# Reading the interface between a nanobody and a DUF3077 protein

The target is a DUF3077 domain-containing protein from Pseudomonas, possibly just one domain of it. Its site is a helical surface that mixes hydrophobic side chains with polar and charged ones.

Target sequence: MSLPKPCQQLSRDLREAAALLKWASIDLLRIAETLLTQGDETGANEIMTMALNYHDMEVKLLSYSDEVGDGKISRAEKQ

Starting nanobody (VHH): QVQLVESGGGLVQAGGSLRLSCTASGYIFSRALMAWYRQAPGKERELVAAILPTGSAVYADSVKGRFTISRDNTKNTVSLQMDSLKPEDTAVYYCNALAIARGTGRSVQFWGQGTQVTVSS

A model of the two together, with the target as the first chain:
Amino acid sequence: MSLPKPCQQLSRDLREAAALLKWASIDLLRIAETLLTQGDETGANEIMTMALNYHDMEVKLLSYSDEVGDGKISRAEKQ
Amino acid sequence: QVQLVESGGGLVQAGGSLRLSCTASGYIFSRALMAWYRQAPGKERELVAAILPTGSAVYADSVKGRFTISRDNTKNTVSLQMDSLKPEDTAVYYCNALAIARGTGRSVQFWGQGTQVTVSS
């Protein structure tokens, strides 16, 4: 059983946004490591906190994408 | 209440290895940034390594290539494998969990009581 096209697009959009957050969190960890090497532990901790926030949002968006796939979230159509 | 319990510290000869382990209670572990810090006598506490829930990790420059942080979210355990140990690695090692308070975006930290690592030459 396939999803309606608007729901397929919503699921894809959610996964794409989650992927952007995933890669951003990885890049933020790289920045944090550079700051540690420079002796800026406070800055590194701030960046690691940001990376964790991005990870939390990634997980949430993937959960919503799964709910779209399960039919628990759908896109309303105006008619 | 989050509790962090460290184990695995001890006395080891230079060049040797130790594996630290930290077990956390509660749901917060699977969503937390886990870290190891250390504090040597007369020095400030410093970050050694940290690991995201996904397994992506960062290391202090002084331990890169020698230490490996890992986590097992099913056992609520974070570990630090310490190889090629040097006398300057002698310190109390602390497990740390950094979590985001639900609905606020603010971070909160939890600390273990620490475990002593002593590296003799």

Residues are numbered sequentially along each chain, not by an antibody scheme. Every structure and outcome here comes from computer prediction, with nothing measured at the bench.

At the start, the binder's L33, L47, L52, P53, V58 and I100 lie against a hydrophobic patch formed by the target's L29, L36, M48 and L52. Around it, the binder's R31 and K64 form salt bridges with target D56 and E33. Each candidate makes one substitution in the binder and is compared with the best design so far.

## Candidate 1: V58N

Q: What is the net effect of V58N on predicted binding?

A: A net loss. The binder's V58, in CDR2, rests against target L29 and E33, whereas the asparagine variant cannot be placed with confidence. A polar amide probably suits the neighboring leucine poorly. Valine stays.

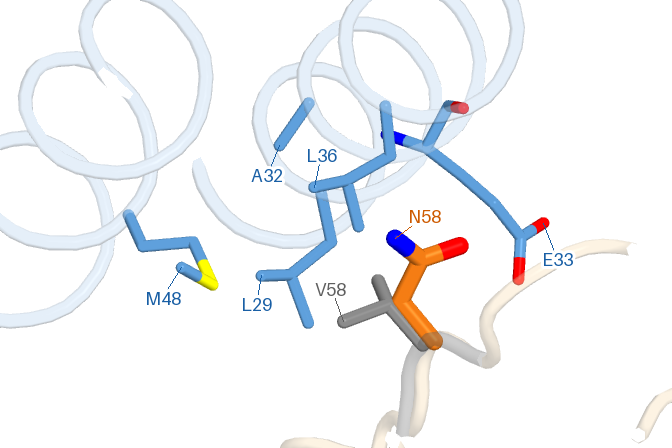
V58N laid onto the earlier pose near target L29, A32, E33, L36 and M48, with the old side chain gray, the new one orange and target residues blue. These views use one predicted model apiece and draw its polar contacts as dashes; the text follows the consensus of the predictions, so the two can differ.

## Candidate 2: Y59R

Q: Does Y59R undermine what the starting design does well?

A: No, it is predicted to keep pace. The binder's Y59, in CDR2, makes a backbone hydrogen bond to target E33, while arginine only grazes E33 and L36. New contacts from binder V58 to target L36 and binder L98 to target L52 may compensate. Tyrosine stays.

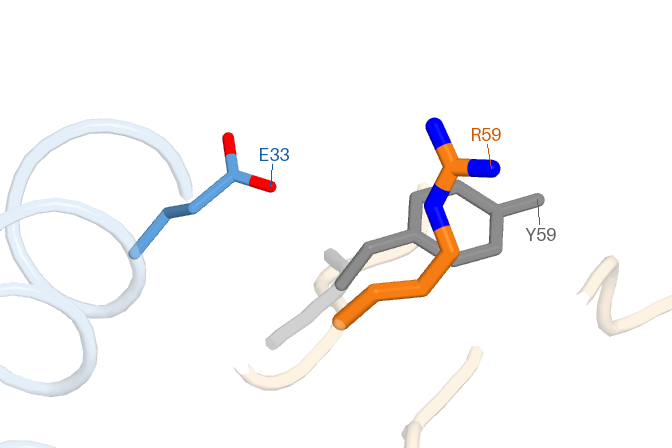
Y59R beside target E33.

## Candidate 3: L98M

Q: If I introduce L98M, does predicted binding go down?

A: No, it goes up. Leucine at this CDR3 position hardly reaches target T49 and L52, but methionine settles against both. Its longer, flexible chain seems to close a gap, outweighing the contact lost between binder L33 and target M48. L98M is carried forward.

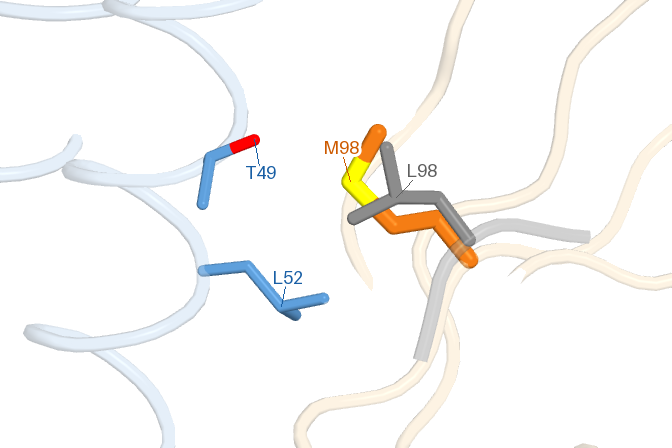
L98M with target T49 and L52.

## Candidate 4: L33V

Q: What is the call on L33V: keep, cut or indifferent?

A: Cut; predicted binding worsens. Both side chains at this CDR1 position touch target L52. With valine, however, binder L47 loses target M48 and binder L52 loses target L52, although binder S107 gains target T49. The shorter side chain may support the surrounding packing less well.

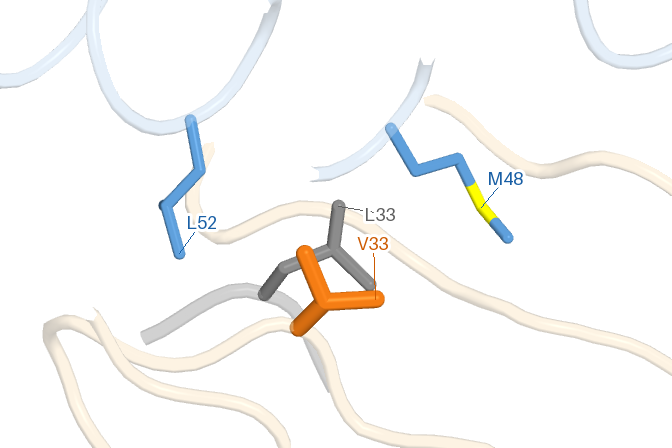
L33V with target M48 and L52.

## Candidate 5: L33Y

Q: What does L33Y do to modelled binding overall?

A: It causes a large loss. Where leucine sits against target L52, tyrosine leaves the docking uncertain. Its ring may be too bulky, which together with the valine result suggests a space suited to leucine's size. L33 stays.

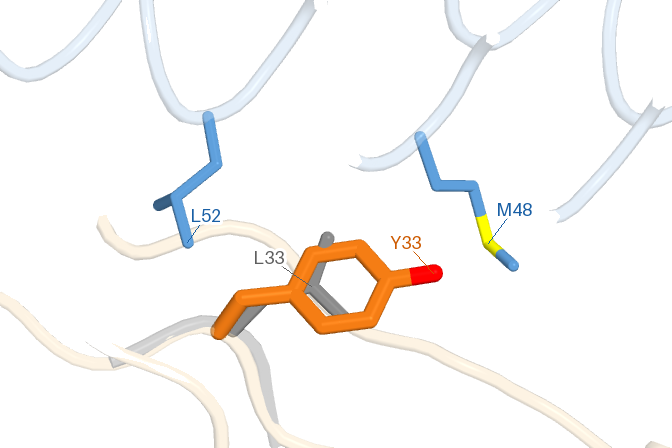
L33Y laid onto the earlier pose beside target M48 and L52.

## Candidate 6: V58M

Q: Does V58M undercut the best design so far?

A: No, it builds on it, and predicted binding improves. Valine touches only target L29 and E33, while methionine adds A32, L36 and M48. Binder L33 also regains target M48, though binder K64 no longer lies against target E33. A long nonpolar chain apparently reaches further into the hydrophobic patch. V58M joins L98M.

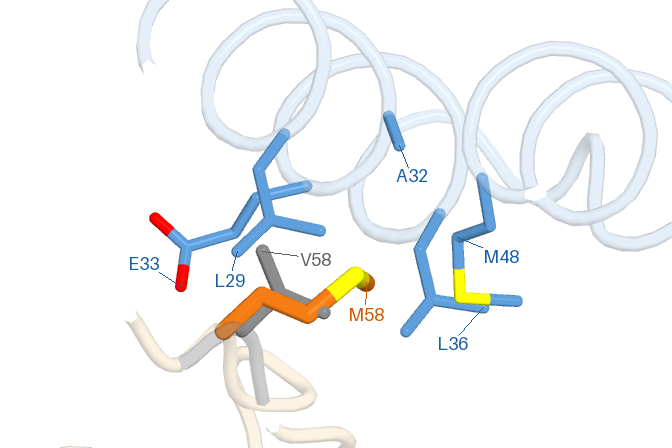
V58M among target L29, A32, E33, L36 and M48.

## Candidate 7: A32L

Q: If I introduce A32L, is binding expected to fall?

A: Yes, sharply. The binder's A32, in CDR1, only brushes target L52, yet the leucine variant has no reliable placement. So marginal a contact does not explain the loss; an effect on the loop's shape is one possibility. Alanine stays.

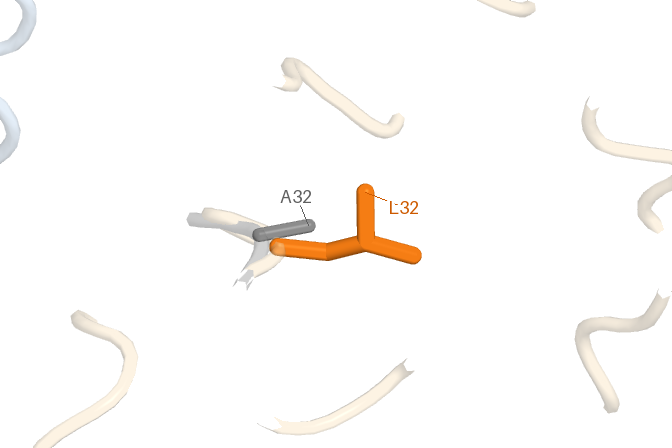
A32L laid onto the earlier pose, with no target residue near enough to draw.

## Candidate 8: A32Y

Q: Keep, cut or indifferent on A32Y?

A: Cut; predicted binding is far worse. Alanine's faint contact with target L52 again gives way to an uncertain pose. This design seems sensitive to bulk at binder position 32, though the contacts do not show why.

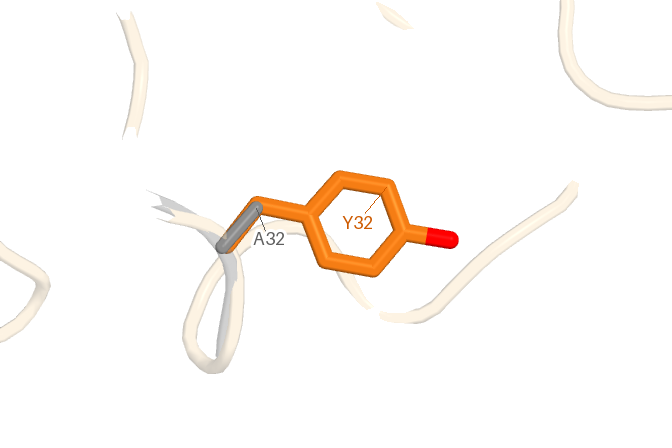
A32Y laid onto the earlier pose, with no target residue close enough to appear.

## Candidate 9: A50I

Q: Where does A50I leave predicted binding on balance?

A: Far lower. The binder's A50, in CDR2, just skims target M48, and isoleucine instead presses on target L29. Binder L47 loses target M48 and its backbone hydrogen bond to target E41, and the two L52 residues part.

New contacts form from binder R45 to target E41 (a salt bridge), binder L47 to target E33 and binder M58 to target R30. This reshuffling suggests that the branched side chain wedges the helices out of position. Alanine stays.

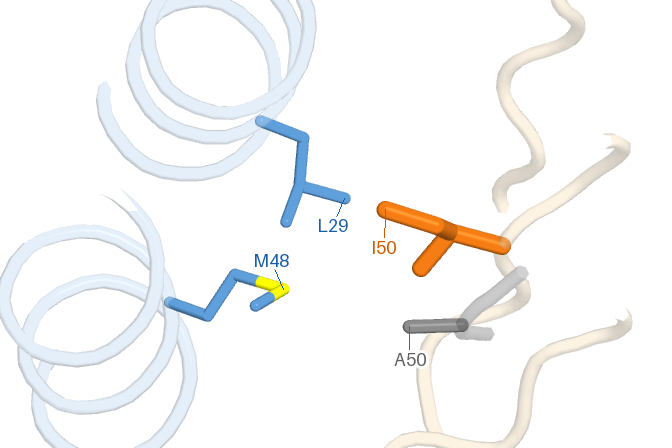
A50I with target L29 and M48.

## Candidate 10: S56E

Q: Does S56E undermine the best design so far?

A: No, it brings a large predicted gain. Serine at this CDR2 position scarcely meets target I26 and L29, whereas glutamate lies against I26. Binder A57 gains a backbone hydrogen bond to target R30, and binder K64 returns to target E33.

The longer side chain may help seat the loop. Its negative charge could also suit target R30, but no salt bridge between them appears. S56E is carried forward with both methionines.

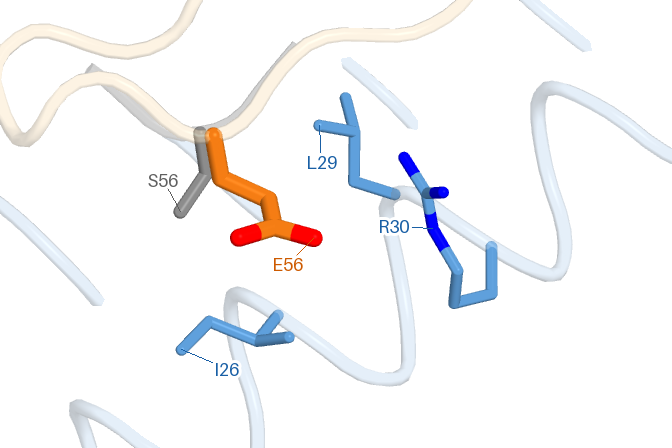
S56E near target I26, L29 and R30.

## Candidate 11: T54D

Q: If I introduce T54D, does modelled binding drop?

A: No, it holds steady. Threonine at this CDR2 position grazes target H55. Aspartate makes fuller contact but brings its negative charge close to target E58, so the two effects may cancel. Threonine stays.

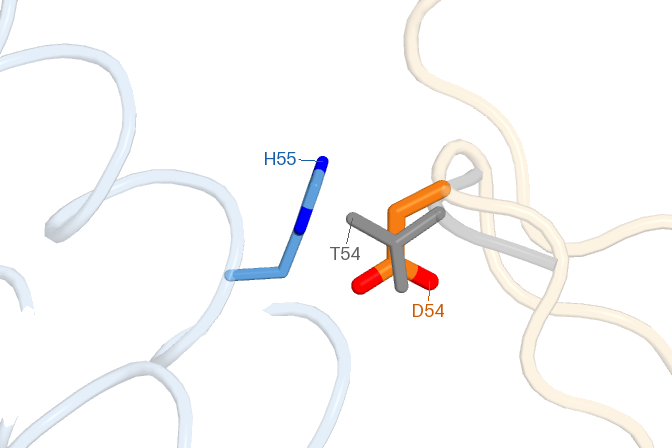
T54D beside target H55.

## Candidate 12: T54Q

Q: What is the call on T54Q: keep, cut or indifferent?

A: Indifferent; predicted binding is flat. Glutamine turns threonine's light touch on target H55 into packing and a hydrogen bond, and binder L52 gains target A51. Since even an uncharged partner brings no benefit, closer contact with H55 probably matters little. Threonine stays.

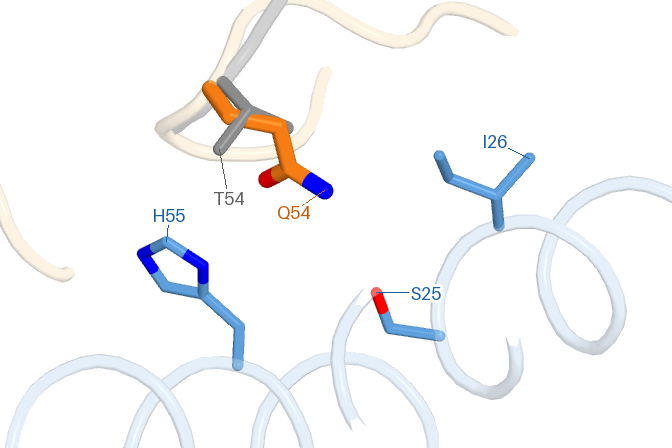
T54Q with target S25, I26 and H55.

## Candidate 13: L52I

Q: What is the net effect of L52I on predicted binding?

A: A net loss. Leucine and isoleucine at this CDR2 position both rest on target L29, so the contacts do not explain it. Isoleucine branches nearer the backbone and may fit less comfortably. Leucine stays.

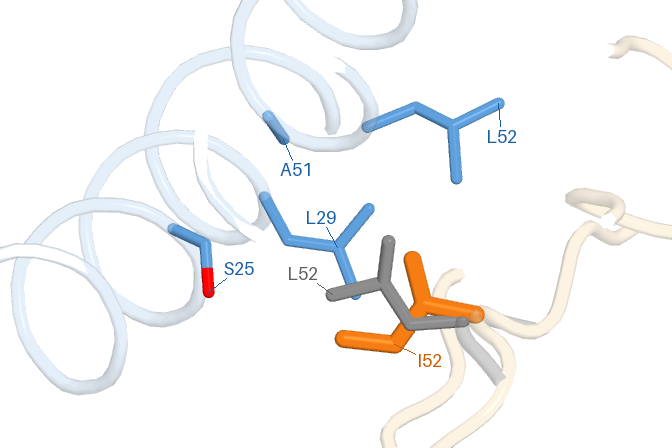
L52I among target S25, L29, A51 and L52.

## Candidate 14: R31Y

Q: Does R31Y undo what the best design so far does well?

A: No, it keeps pace in the prediction. The binder's R31, in CDR1, forms a salt bridge with target D56, while tyrosine only brushes target L52 and D56. The bridge seems to add little, as is common for charge pairs exposed to water. Arginine stays.

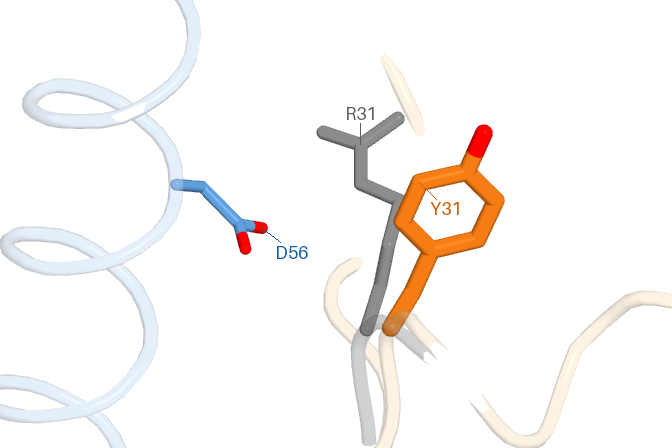
R31Y beside target D56.

## Candidate 15: A57S

Q: If I introduce A57S, does predicted binding go down?

A: No, it stays level. Alanine and serine at this CDR2 position make the same hydrogen bond to target R30. It uses the binder's backbone, which probably explains why an added hydroxyl changes little. Alanine stays.

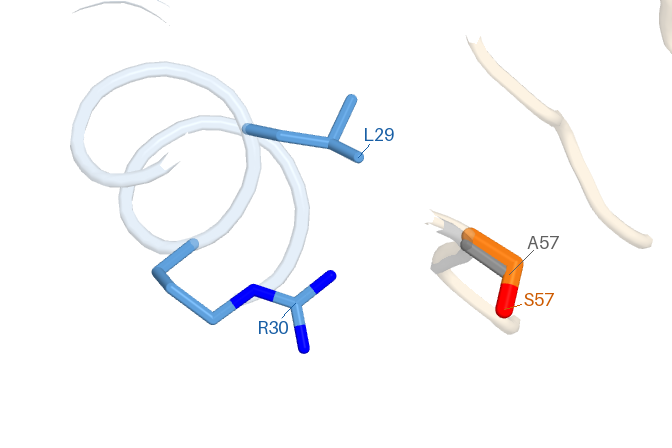
A57S near target L29 and R30.

## Candidate 16: A32Y

Q: Keep, cut or indifferent on A32Y, now in the design carrying E56?

A: Indifferent; predicted binding is flat. Tyrosine, like alanine, only skims target L52. The same substitution fares far worse in candidate 8, which differs only in lacking S56E. The glutamate may steady the pose enough to tolerate the ring, so one failure need not make a general rule. Alanine stays.

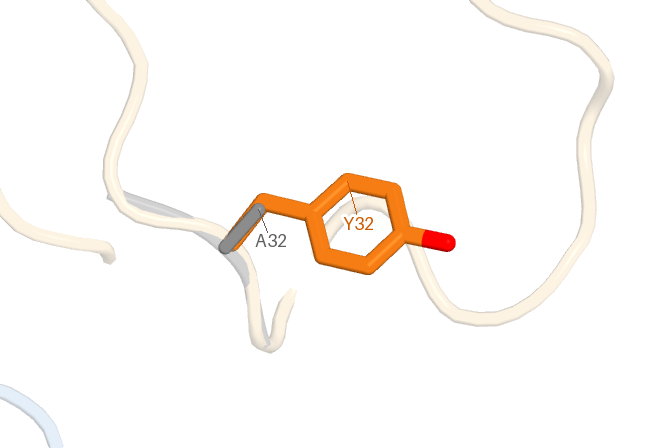
A32Y, with no target residue within drawing distance.

## Candidate 17: R31K

Q: How does R31K change modelled binding overall?

A: It has no net effect. Lysine keeps the positive charge but loses the salt bridge, making only slight contact with target L52 and D56. Binder K64 also slips off target E33. As with tyrosine, the bridge appears dispensable. Arginine stays.

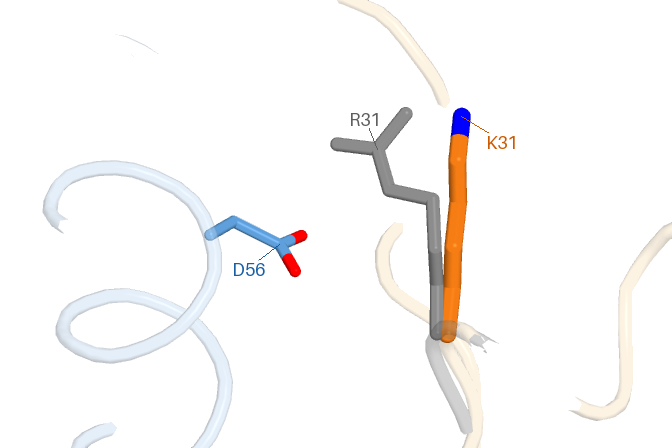
R31K beside target D56.

## Candidate 18: M58V

Q: Does M58V undermine the best design so far?

A: Yes, predicted binding falls steeply. Restoring valine preserves contact with target L29 and E33 but gives up A32, L36 and M48. Methionine's reach appears important even with E56 present, so M58 stays.

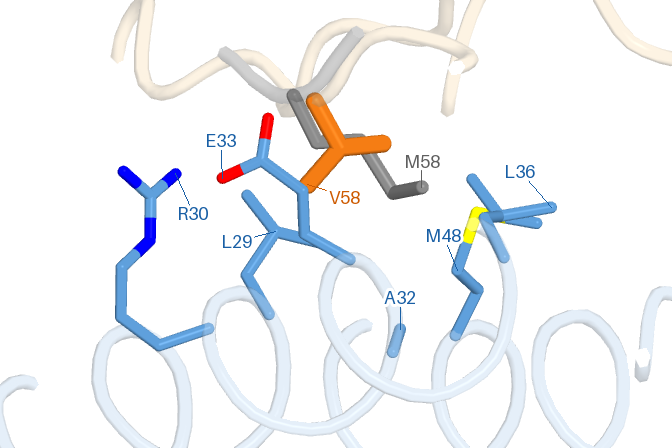
M58V among target L29, R30, A32, E33, L36 and M48.

## What this target wants from a binder

The best design overall is candidate 10, which combines L98M, V58M and S56E. Its interface is modelled with confidence, and it is predicted to bind far better than the start.

Final sequence: QVQLVESGGGLVQAGGSLRLSCTASGYIFSRALMAWYRQAPGKERELVAAILPTGEAMYADSVKGRFTISRDNTKNTVSLQMDSLKPEDTAVYYCNAMAIARGTGRSVQFWGQGTQVTVSS

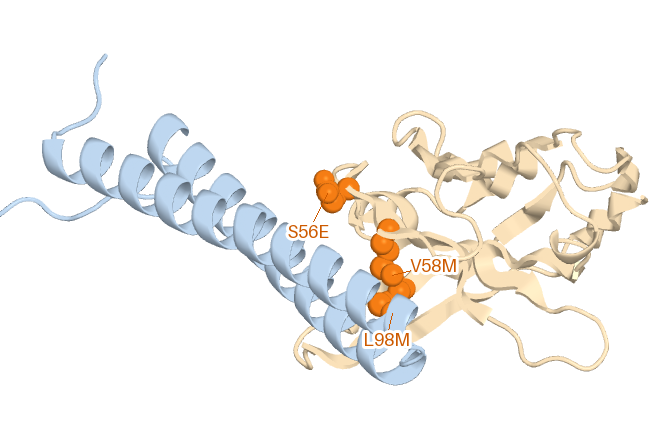
The final complex, with the target pale blue, the binder pale orange and the side chains that differ from the start shown as orange spheres.

The predictions favor well-fitted hydrophobic coverage of target L29, L36, M48 and L52. Long, flexible methionines at binder positions 58 and 98 supply reach, leucines suit 33 and 52, and a small alanine suits 50. Glutamate at 56 is favored beside target I26, along with a backbone hydrogen bond from binder 57 to target R30.

In the final model, binder L47, P53 and I100 extend the packing, while binder Y37 and G105 form hydrogen bonds to target N45 and N53, though none of these positions is tested. The substitutions tried at binder 31, 54, 57 and 59 make little predicted difference.

The predictions argue against valine or asparagine at binder 58, valine or tyrosine at 33, and isoleucine at 50 or 52. Extra bulk at 32 brings no predicted gain and is costly in the design without E56.